# Minibinder design against a Lentisphaerota C_GCAxxG_C_C family protein

Target sequence: MGKADIARELFLSGANCCQSVAGAFAEECGMDQSTMLRLASGFGAGVARLREVCGAASGIVIVVGLLDGNDNVSDKAAKDAHYDLVQKLLGTFKAEAGSLICRDLLELEPKQSDGPVSEARTDAYYKERPCTRIVVLAAKILEKYIEGRSRA

Starting binder: NKLSNKEKIATVKKILAKLLAYKKLSKKNRRTIRRIARKTRKLARKGGDGGDKELKKIIKEVGKIARKLYAGDEDEDEELEAAYKTQVILRKKL

Computed backbone of the complex, before any changes:
Amino acid sequence: MGKADIARELFLSGANCCQSVAGAFAEECGMDQSTMLRLASGFGAGVARLREVCGAASGIVIVVGLLDGNDNVSDKAAKDAHYDLVQKLLGTFKAEAGSLICRDLLELEPKQSDGPVSEARTDAYYKERPCTRIVVLAAKILEKYIEGRSRA
Amino acid sequence: NKLSNKEKIATVKKILAKLLAYKKLSKKNRRTIRRIARKTRKLARKGGDGGDKELKKIIKEVGKIARKLYAGDEDEDEELEAAYKTQVILRKKL
């Protein structure tokens, strides 16, 4: 079962977009899945339903940070190199989905921000939102990135 | 990154053509897409002038149907993925 399938199953089980993407790669990150799910909790629905950065895109950021992040905080060159990497991966996400922003992907009103009460996870919820497809897209971007790392 | 109304109309026509090419398109959804196409053609004959509100309405209708079809497609249909992506980009430029 590929990572995109794991991310899809997590989302269908009730996980938010970020938990779904980051949770699927917990093992690769050296992290138990429960810890990854807790870490990712607030990023769903465009950061806690504020409809900002898509949770699936945030999941890419979390995973890449754990795999290739810089913990030498005074090293400017390493900081810049990591931003370049993240911009490339999120650039791919943006090119394929059209935006990094939850409200754009859901076609909500400009500047829309929602309260903290999430929608019920009904069949209609999954069938009428692009989010399952977007979670899968993010997971595939990460799979391809990780495969490229292994060959280097 | 503002598009002219002419460019927006052309993009809407491209999205509608991609949606009509979706092979699992229901009769109901085909009817909806054709109705939007008629509205778009009428707006295009006016040269786009004075129709900003009508064009925004058309773009929102196109977005809703493209998103619904994209969300429901289990085959990763390339035309439908392109239609969804294109309408996301178009709405950002409203």

All structures and binding effects here are computational predictions, with no experimental measurements behind them.

## Helix 4 and the end of helix 3

Round 1 tests E81F+K85Y. On binder helix 4, Glu81 forms a salt bridge with target Arg133, and Lys85 rests against target Glu96. The variant is likely to bind far less avidly than the starting design, and no reliable complex emerges. Aromatic rings may suit these charged neighbors poorly, though neither mutation is tested alone.

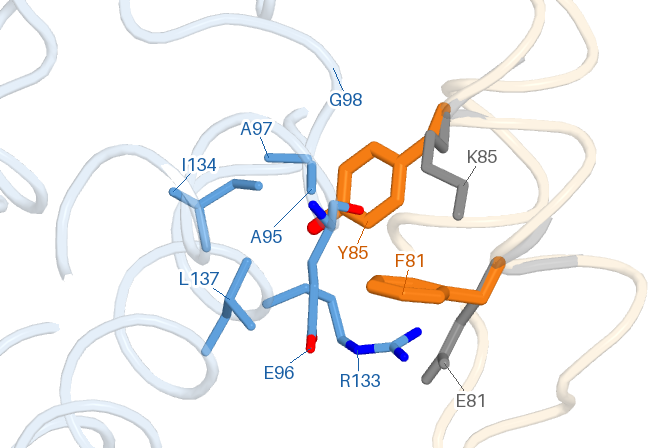
K85Y+E81F laid onto the earlier pose near target Glu96 and Arg133, with old side chains gray, new ones orange and target residues blue. Only one of the repeated predictions is pictured each time, with dashes for its possible hydrogen bonds; the text goes by what most predictions agree on, which may be fewer bonds.

Round 2 makes G72Q+K85R in the starting design. Binder Gly72, on helix 3, only grazes target Lys127, while Lys85 lies against target Glu96. The binding prediction is a large gain, and both mutations carry forward. Gln72 now leans on Lys127 and hydrogen-bonds to its backbone, while Arg85 adds a salt bridge and a backbone hydrogen bond to Glu96. Either could explain the gain, since each turns a simple contact into a specific polar one.

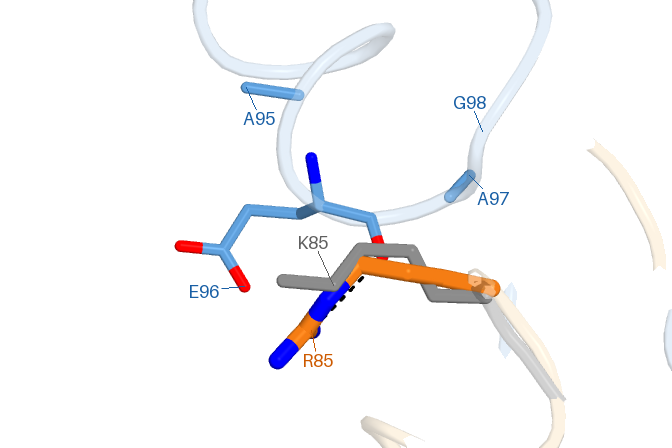
K85R beside target Ala95, Glu96, Ala97 and Gly98.

Round 3 tries Y84L+R85Y+Q87M on helix 4. Binder Tyr84 hydrogen-bonds to the backbone of target Leu105 and sits against Pro130; Arg85 holds target Glu96, and Gln87 hydrogen-bonds to target Glu107. The predicted interface is far worse than that of the best design so far. The binder cannot be placed with confidence, plausibly because so much polar anchoring is disturbed at once.

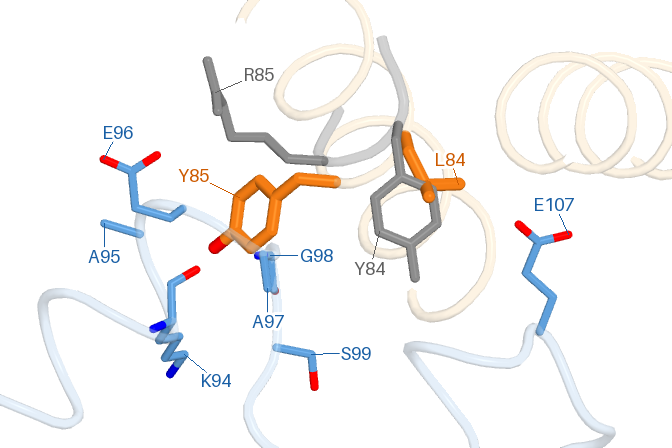
R85Y+Y84L laid onto the earlier pose, near target Glu96, Gly98 and Glu107.

Round 4 tests E76T+V88R. Binder Glu76, in the loop between helices 3 and 4, pairs with target Lys140, and Val88 on helix 4 nestles against target Gly98 and Asp104. The variant is expected to bind far more weakly than the best design so far and has no dependable pose. Threonine gives up the salt bridge, and arginine may not fit so close to the target's backbone.

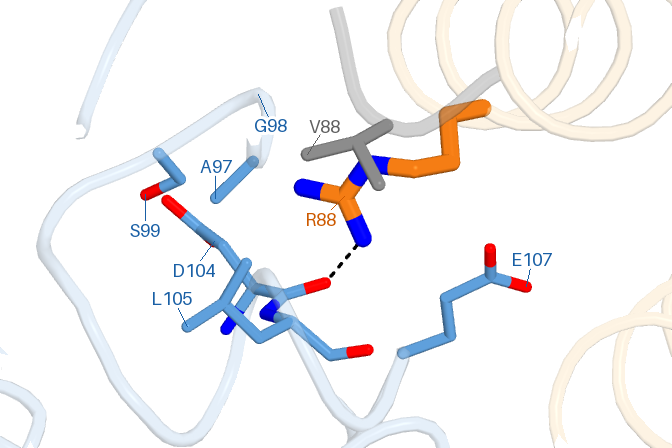
V88R among target Gly98, Asp104, Leu105 and Glu107.

## The surface around target Pro130

Round 5 makes Y70F+Y84F+K93L. Binder Tyr70 on helix 3 touches target Pro130, Arg133 and Ile134, and its backbone hydrogen-bonds to Arg133. Tyr84 meets target Pro130 and the Leu105 backbone, while Lys93 on helix 4 has no steady partner. The prediction is a large loss of binding, with no credible complex. Both rings survive without their hydroxyls, so Tyr84's lost hydrogen bond is a reasonable but unproven suspect.

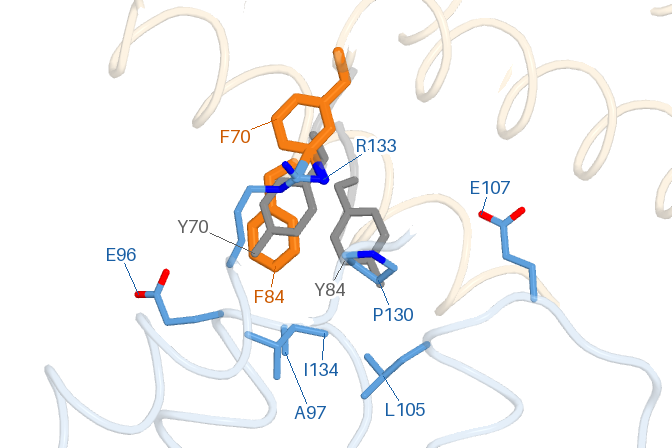
Y84F+Y70F near target Leu105, Pro130, Arg133 and Ile134.

Round 6 tries G63N+Q72Y+K92D. Binder Gly63 on helix 3 skims target Glu107, and Gln72 holds the target's Lys127 backbone. Lys92 on helix 4 hydrogen-bonds to the target's Gly98 backbone and touches Ser99 and Asp104, close to the like-charged Lys94. The modelled interface is much poorer than that of the best design so far, and its arrangement is uncertain. Asp92 would face the target's acidic Asp104, so repulsion may contribute.

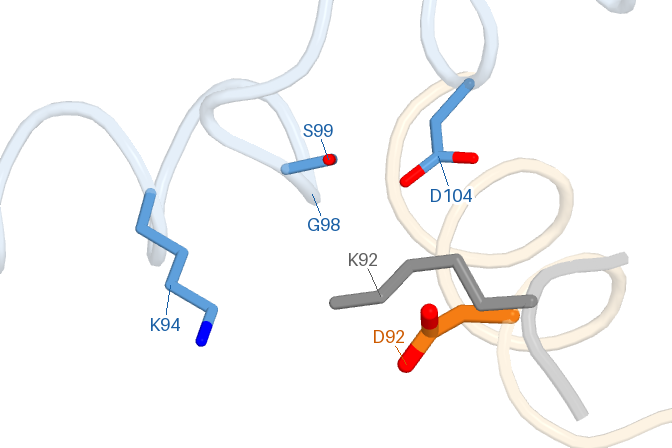
K92D beside target Lys94, Gly98, Ser99 and Asp104.

Round 7 tests R67W+A71Y+Q87H. Binder Arg67 on helix 3 lies across target Leu106 and Pro130, forms a salt bridge with Glu107 and hydrogen-bonds to the Glu128 backbone. Nearby Ala71 touches target Arg129, and Gln87 bonds to target Glu107. The variant is likely to bind far less tightly than the best design so far. No trustworthy pose is found, perhaps because Arg67's charge is gone and large rings crowd helix 3.

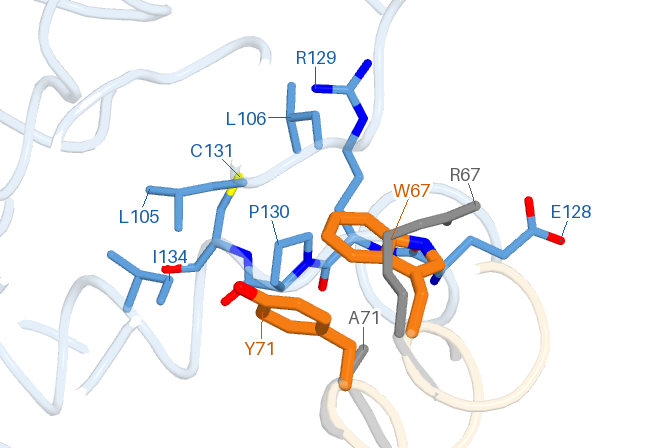
R67W+A71Y laid onto the earlier pose, near target Leu106, Arg129 and Pro130.

## The binder loop and the contacts with target Glu107

Round 8 makes E76D+Q87H. Binder Glu76 pairs with target Lys140, while Gln87 both touches and hydrogen-bonds to target Glu107. The binding prediction is a loss against the best design so far. Asp76 now forms salt bridges with both Arg133 and Lys140, and His87 keeps glutamine's contacts. Elsewhere, binder Lys64 loses its backbone hydrogen bond to Glu107, and Arg67 loses its close fit against Glu107 and its bond to the Glu128 backbone. This loosening of helix 3 may contribute.

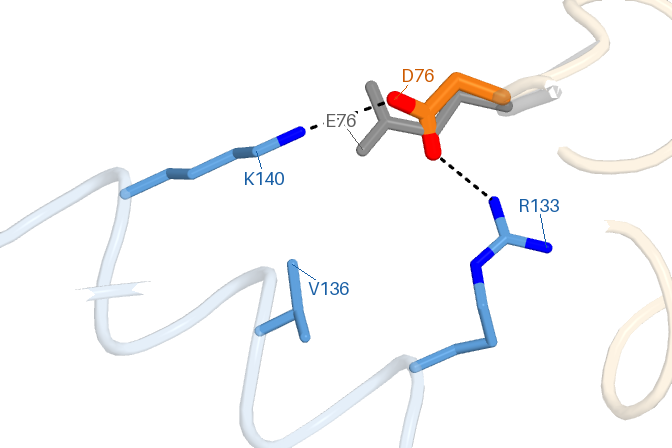
E76D beside target Arg133, Val136 and Lys140.

Round 9 tries E76D+E81A+Q87S. Binder Glu76 and Glu81 pair with target Lys140 and Arg133 respectively, and Gln87 bonds to target Glu107. The predicted interface is better than that of the best design so far, so all three mutations carry forward. Asp76 again bridges Arg133 and Lys140, Ala81 makes no lasting contact, and Ser87 keeps a hydrogen bond to Glu107. Binder Val88 now reaches Glu107, and Arg91 gains a salt bridge with target Glu109.

Helix 3 loses the same contacts as in round 8, so those losses cannot alone explain that result. The difference lies with Ala81, Ser87 or both. Smaller side chains may let helix 4 settle against the target while Asp76 covers Arg133.

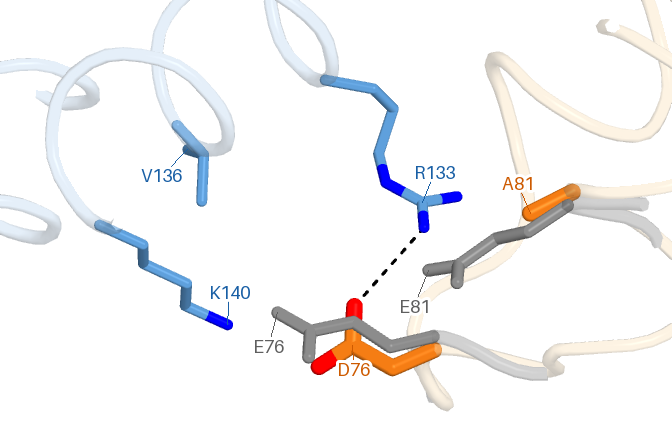
E76D+E81A near target Arg133, Val136 and Lys140.

Round 10 tests Q72Y+S87K. Binder Gln72 hydrogen-bonds to the backbone of target Lys127, and Ser87 to target Glu107. The variant is predicted to bind far less avidly than the best design so far. Tyr72 still touches and hydrogen-bonds to Lys127, though not to its backbone, and Lys87 forms a salt bridge with Glu107. Binder Arg67 regains the Glu128 backbone but leaves Leu106, Val88 leaves Glu107, and Lys60 loses its salt bridge with target Glu109. The new charge pair apparently fails to offset this rearrangement.

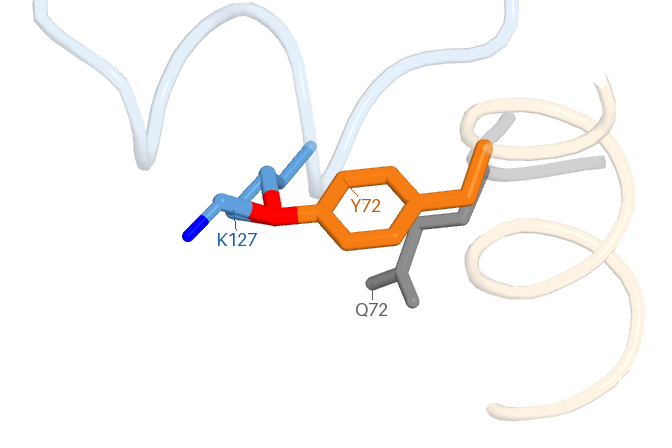
Q72Y beside target Lys127.

## Helix 3 along target Lys127 to Arg133

Round 11 makes K68I+Y70L+Q72E. Binder Lys68 brushes target Lys127, Gln72 bonds to that residue's backbone, and Tyr70 rests on target Pro130 and Arg133. A large loss of binding is predicted, with no well-defined complex. Glutamate might seem a natural partner for lysine, but it cannot donate a hydrogen bond as glutamine can. Losing the Tyr70 ring could matter as much.

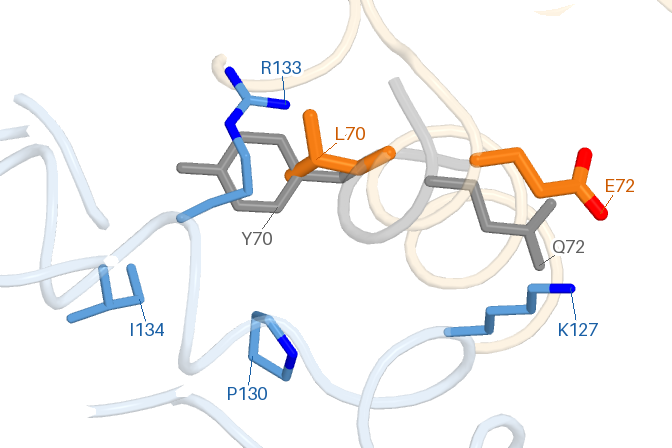
Y70L+Q72E laid onto the earlier pose, near target Lys127, Pro130 and Arg133.

Round 12 tries A71K+S87R. Binder Ala71 sits against target Arg129, and Ser87 bonds to target Glu107. The computed interface falls far short of the best design so far, and the binder finds no convincing placement. Lys71 would bring positive charge beside Arg129, and both new side chains may be too long for these sites.

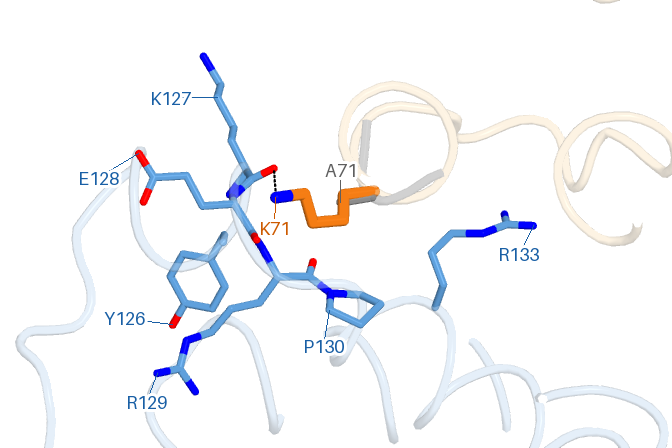
A71K near target Lys127, Glu128, Arg129 and Pro130.

Round 13 tests R67E+D73M. Binder Arg67 touches target Leu106 and Pro130 and pairs with Glu107, while Asp73 in the binder loop holds target Arg133 through a salt bridge and a backbone hydrogen bond. The variant is expected to bind far more weakly than the best design so far, with no reliable pose. Both salt bridges become impossible, and Glu67 probably repels Glu107.

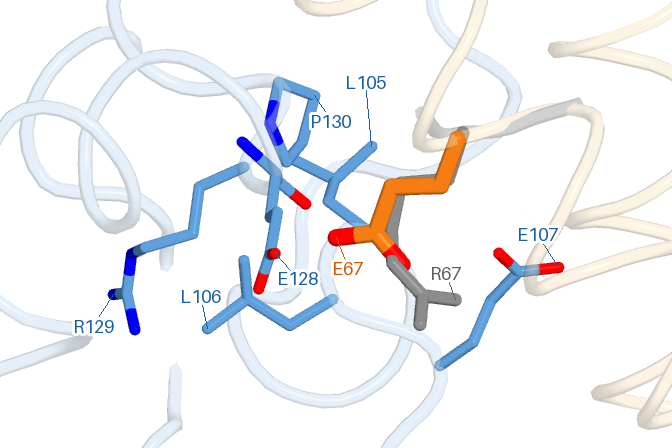
R67E laid onto the earlier pose, near target Leu106, Glu107 and Pro130.

## The target's basic patch and acidic loop

Round 14 makes D76I+S87Q. Binder Asp76 bridges target Arg133 and Lys140, and Ser87 bonds to target Glu107. The binding prediction is a large loss. Ile76 merely leans on Arg133, while Gln87 resumes its original contacts. Binder Arg67 recovers its fit against Glu107 and its bond to the Glu128 backbone, but the Val88 and Arg91 contacts gained in round 9 disappear. Since earlier leading designs carried Gln87, the missing acid is the likelier cause, although it is not isolated.

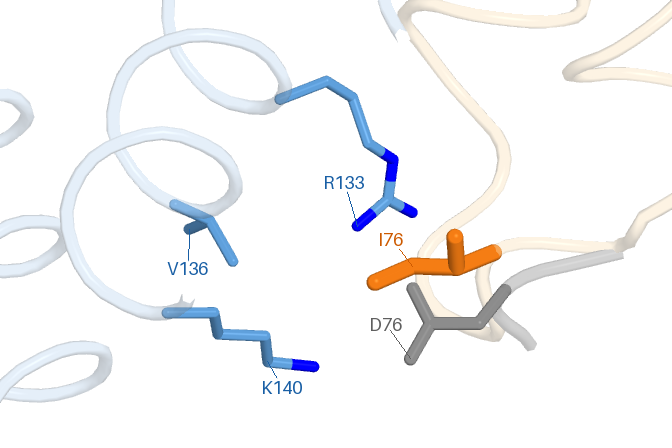
D76I beside target Arg133, Val136 and Lys140.

Round 15 tries Y70I+S87Y+V88I. Binder Tyr70 rests on target Pro130 and Arg133, Ser87 bonds to target Glu107, and Val88 fits against target Gly98, Asp104 and Glu107. The predicted interface is far worse than that of the best design so far, and no secure pose emerges. Extra bulk on helix 4 or the loss of the Tyr70 ring could be responsible.

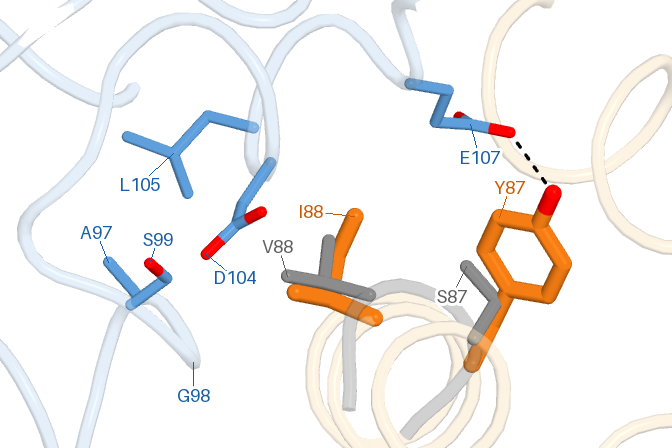
V88I+S87Y near target Gly98, Asp104 and Glu107.

## What the predictions favor

The best design overall comes from round 9 and carries G72Q+E76D+E81A+R85R's original partner change, K85R, together with Q87S. Its modelled interface is confident, and it is predicted to bind far better than the start.

Final binder: NKLSNKEKIATVKKILAKLLAYKKLSKKNRRTIRRIARKTRKLARKGGDGGDKELKKIIKEVGKIARKLYAQDEDDDEELAAAYRTSVILRKKL

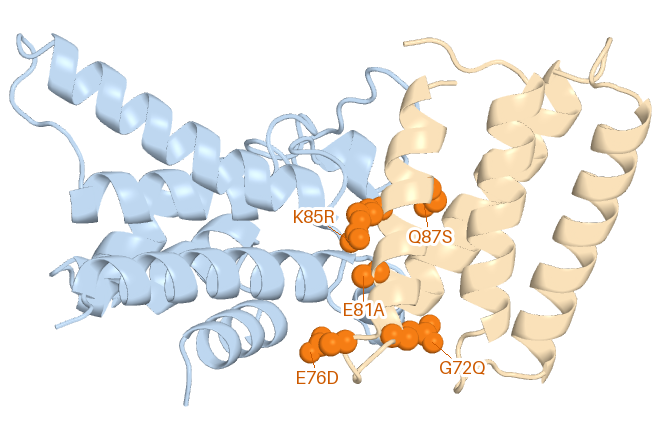
The final complex, with the target pale blue, the binder pale orange and side chains that differ from the start as orange spheres.

The predictions favor matching the target's charged patches. Acidic binder residues at 73 and 76 meet target Arg133 and Lys140, which appears to make the acid at 81 dispensable. Basic binder residues face the acidic side: Arg67 pairs with target Glu107, Lys60 and Arg91 with Glu109, and Lys92 with Asp104. Binder Arg85 keeps its hydrogen bond to the target's Glu96 backbone, though its salt bridge is absent from the final model.

Between these patches, the favored binder has Tyr70 and Tyr84 against target Pro130, with Tyr84 also bonding to the Leu105 backbone. Binder Gln72 reaches the target's Lys127 backbone, and Ile89 covers target Gly98. Compact residues suit the close approaches: binder Ala71 at target Arg129, Ser87 at Glu107 and Val88 at Gly98.

The predictions argue against reversing the charge at binder positions 67 or 92, removing the loop's acids, replacing either tyrosine, or adding bulk at 71, 87 or 88. Every round combines mutations, so these preferences remain inferences about individual positions.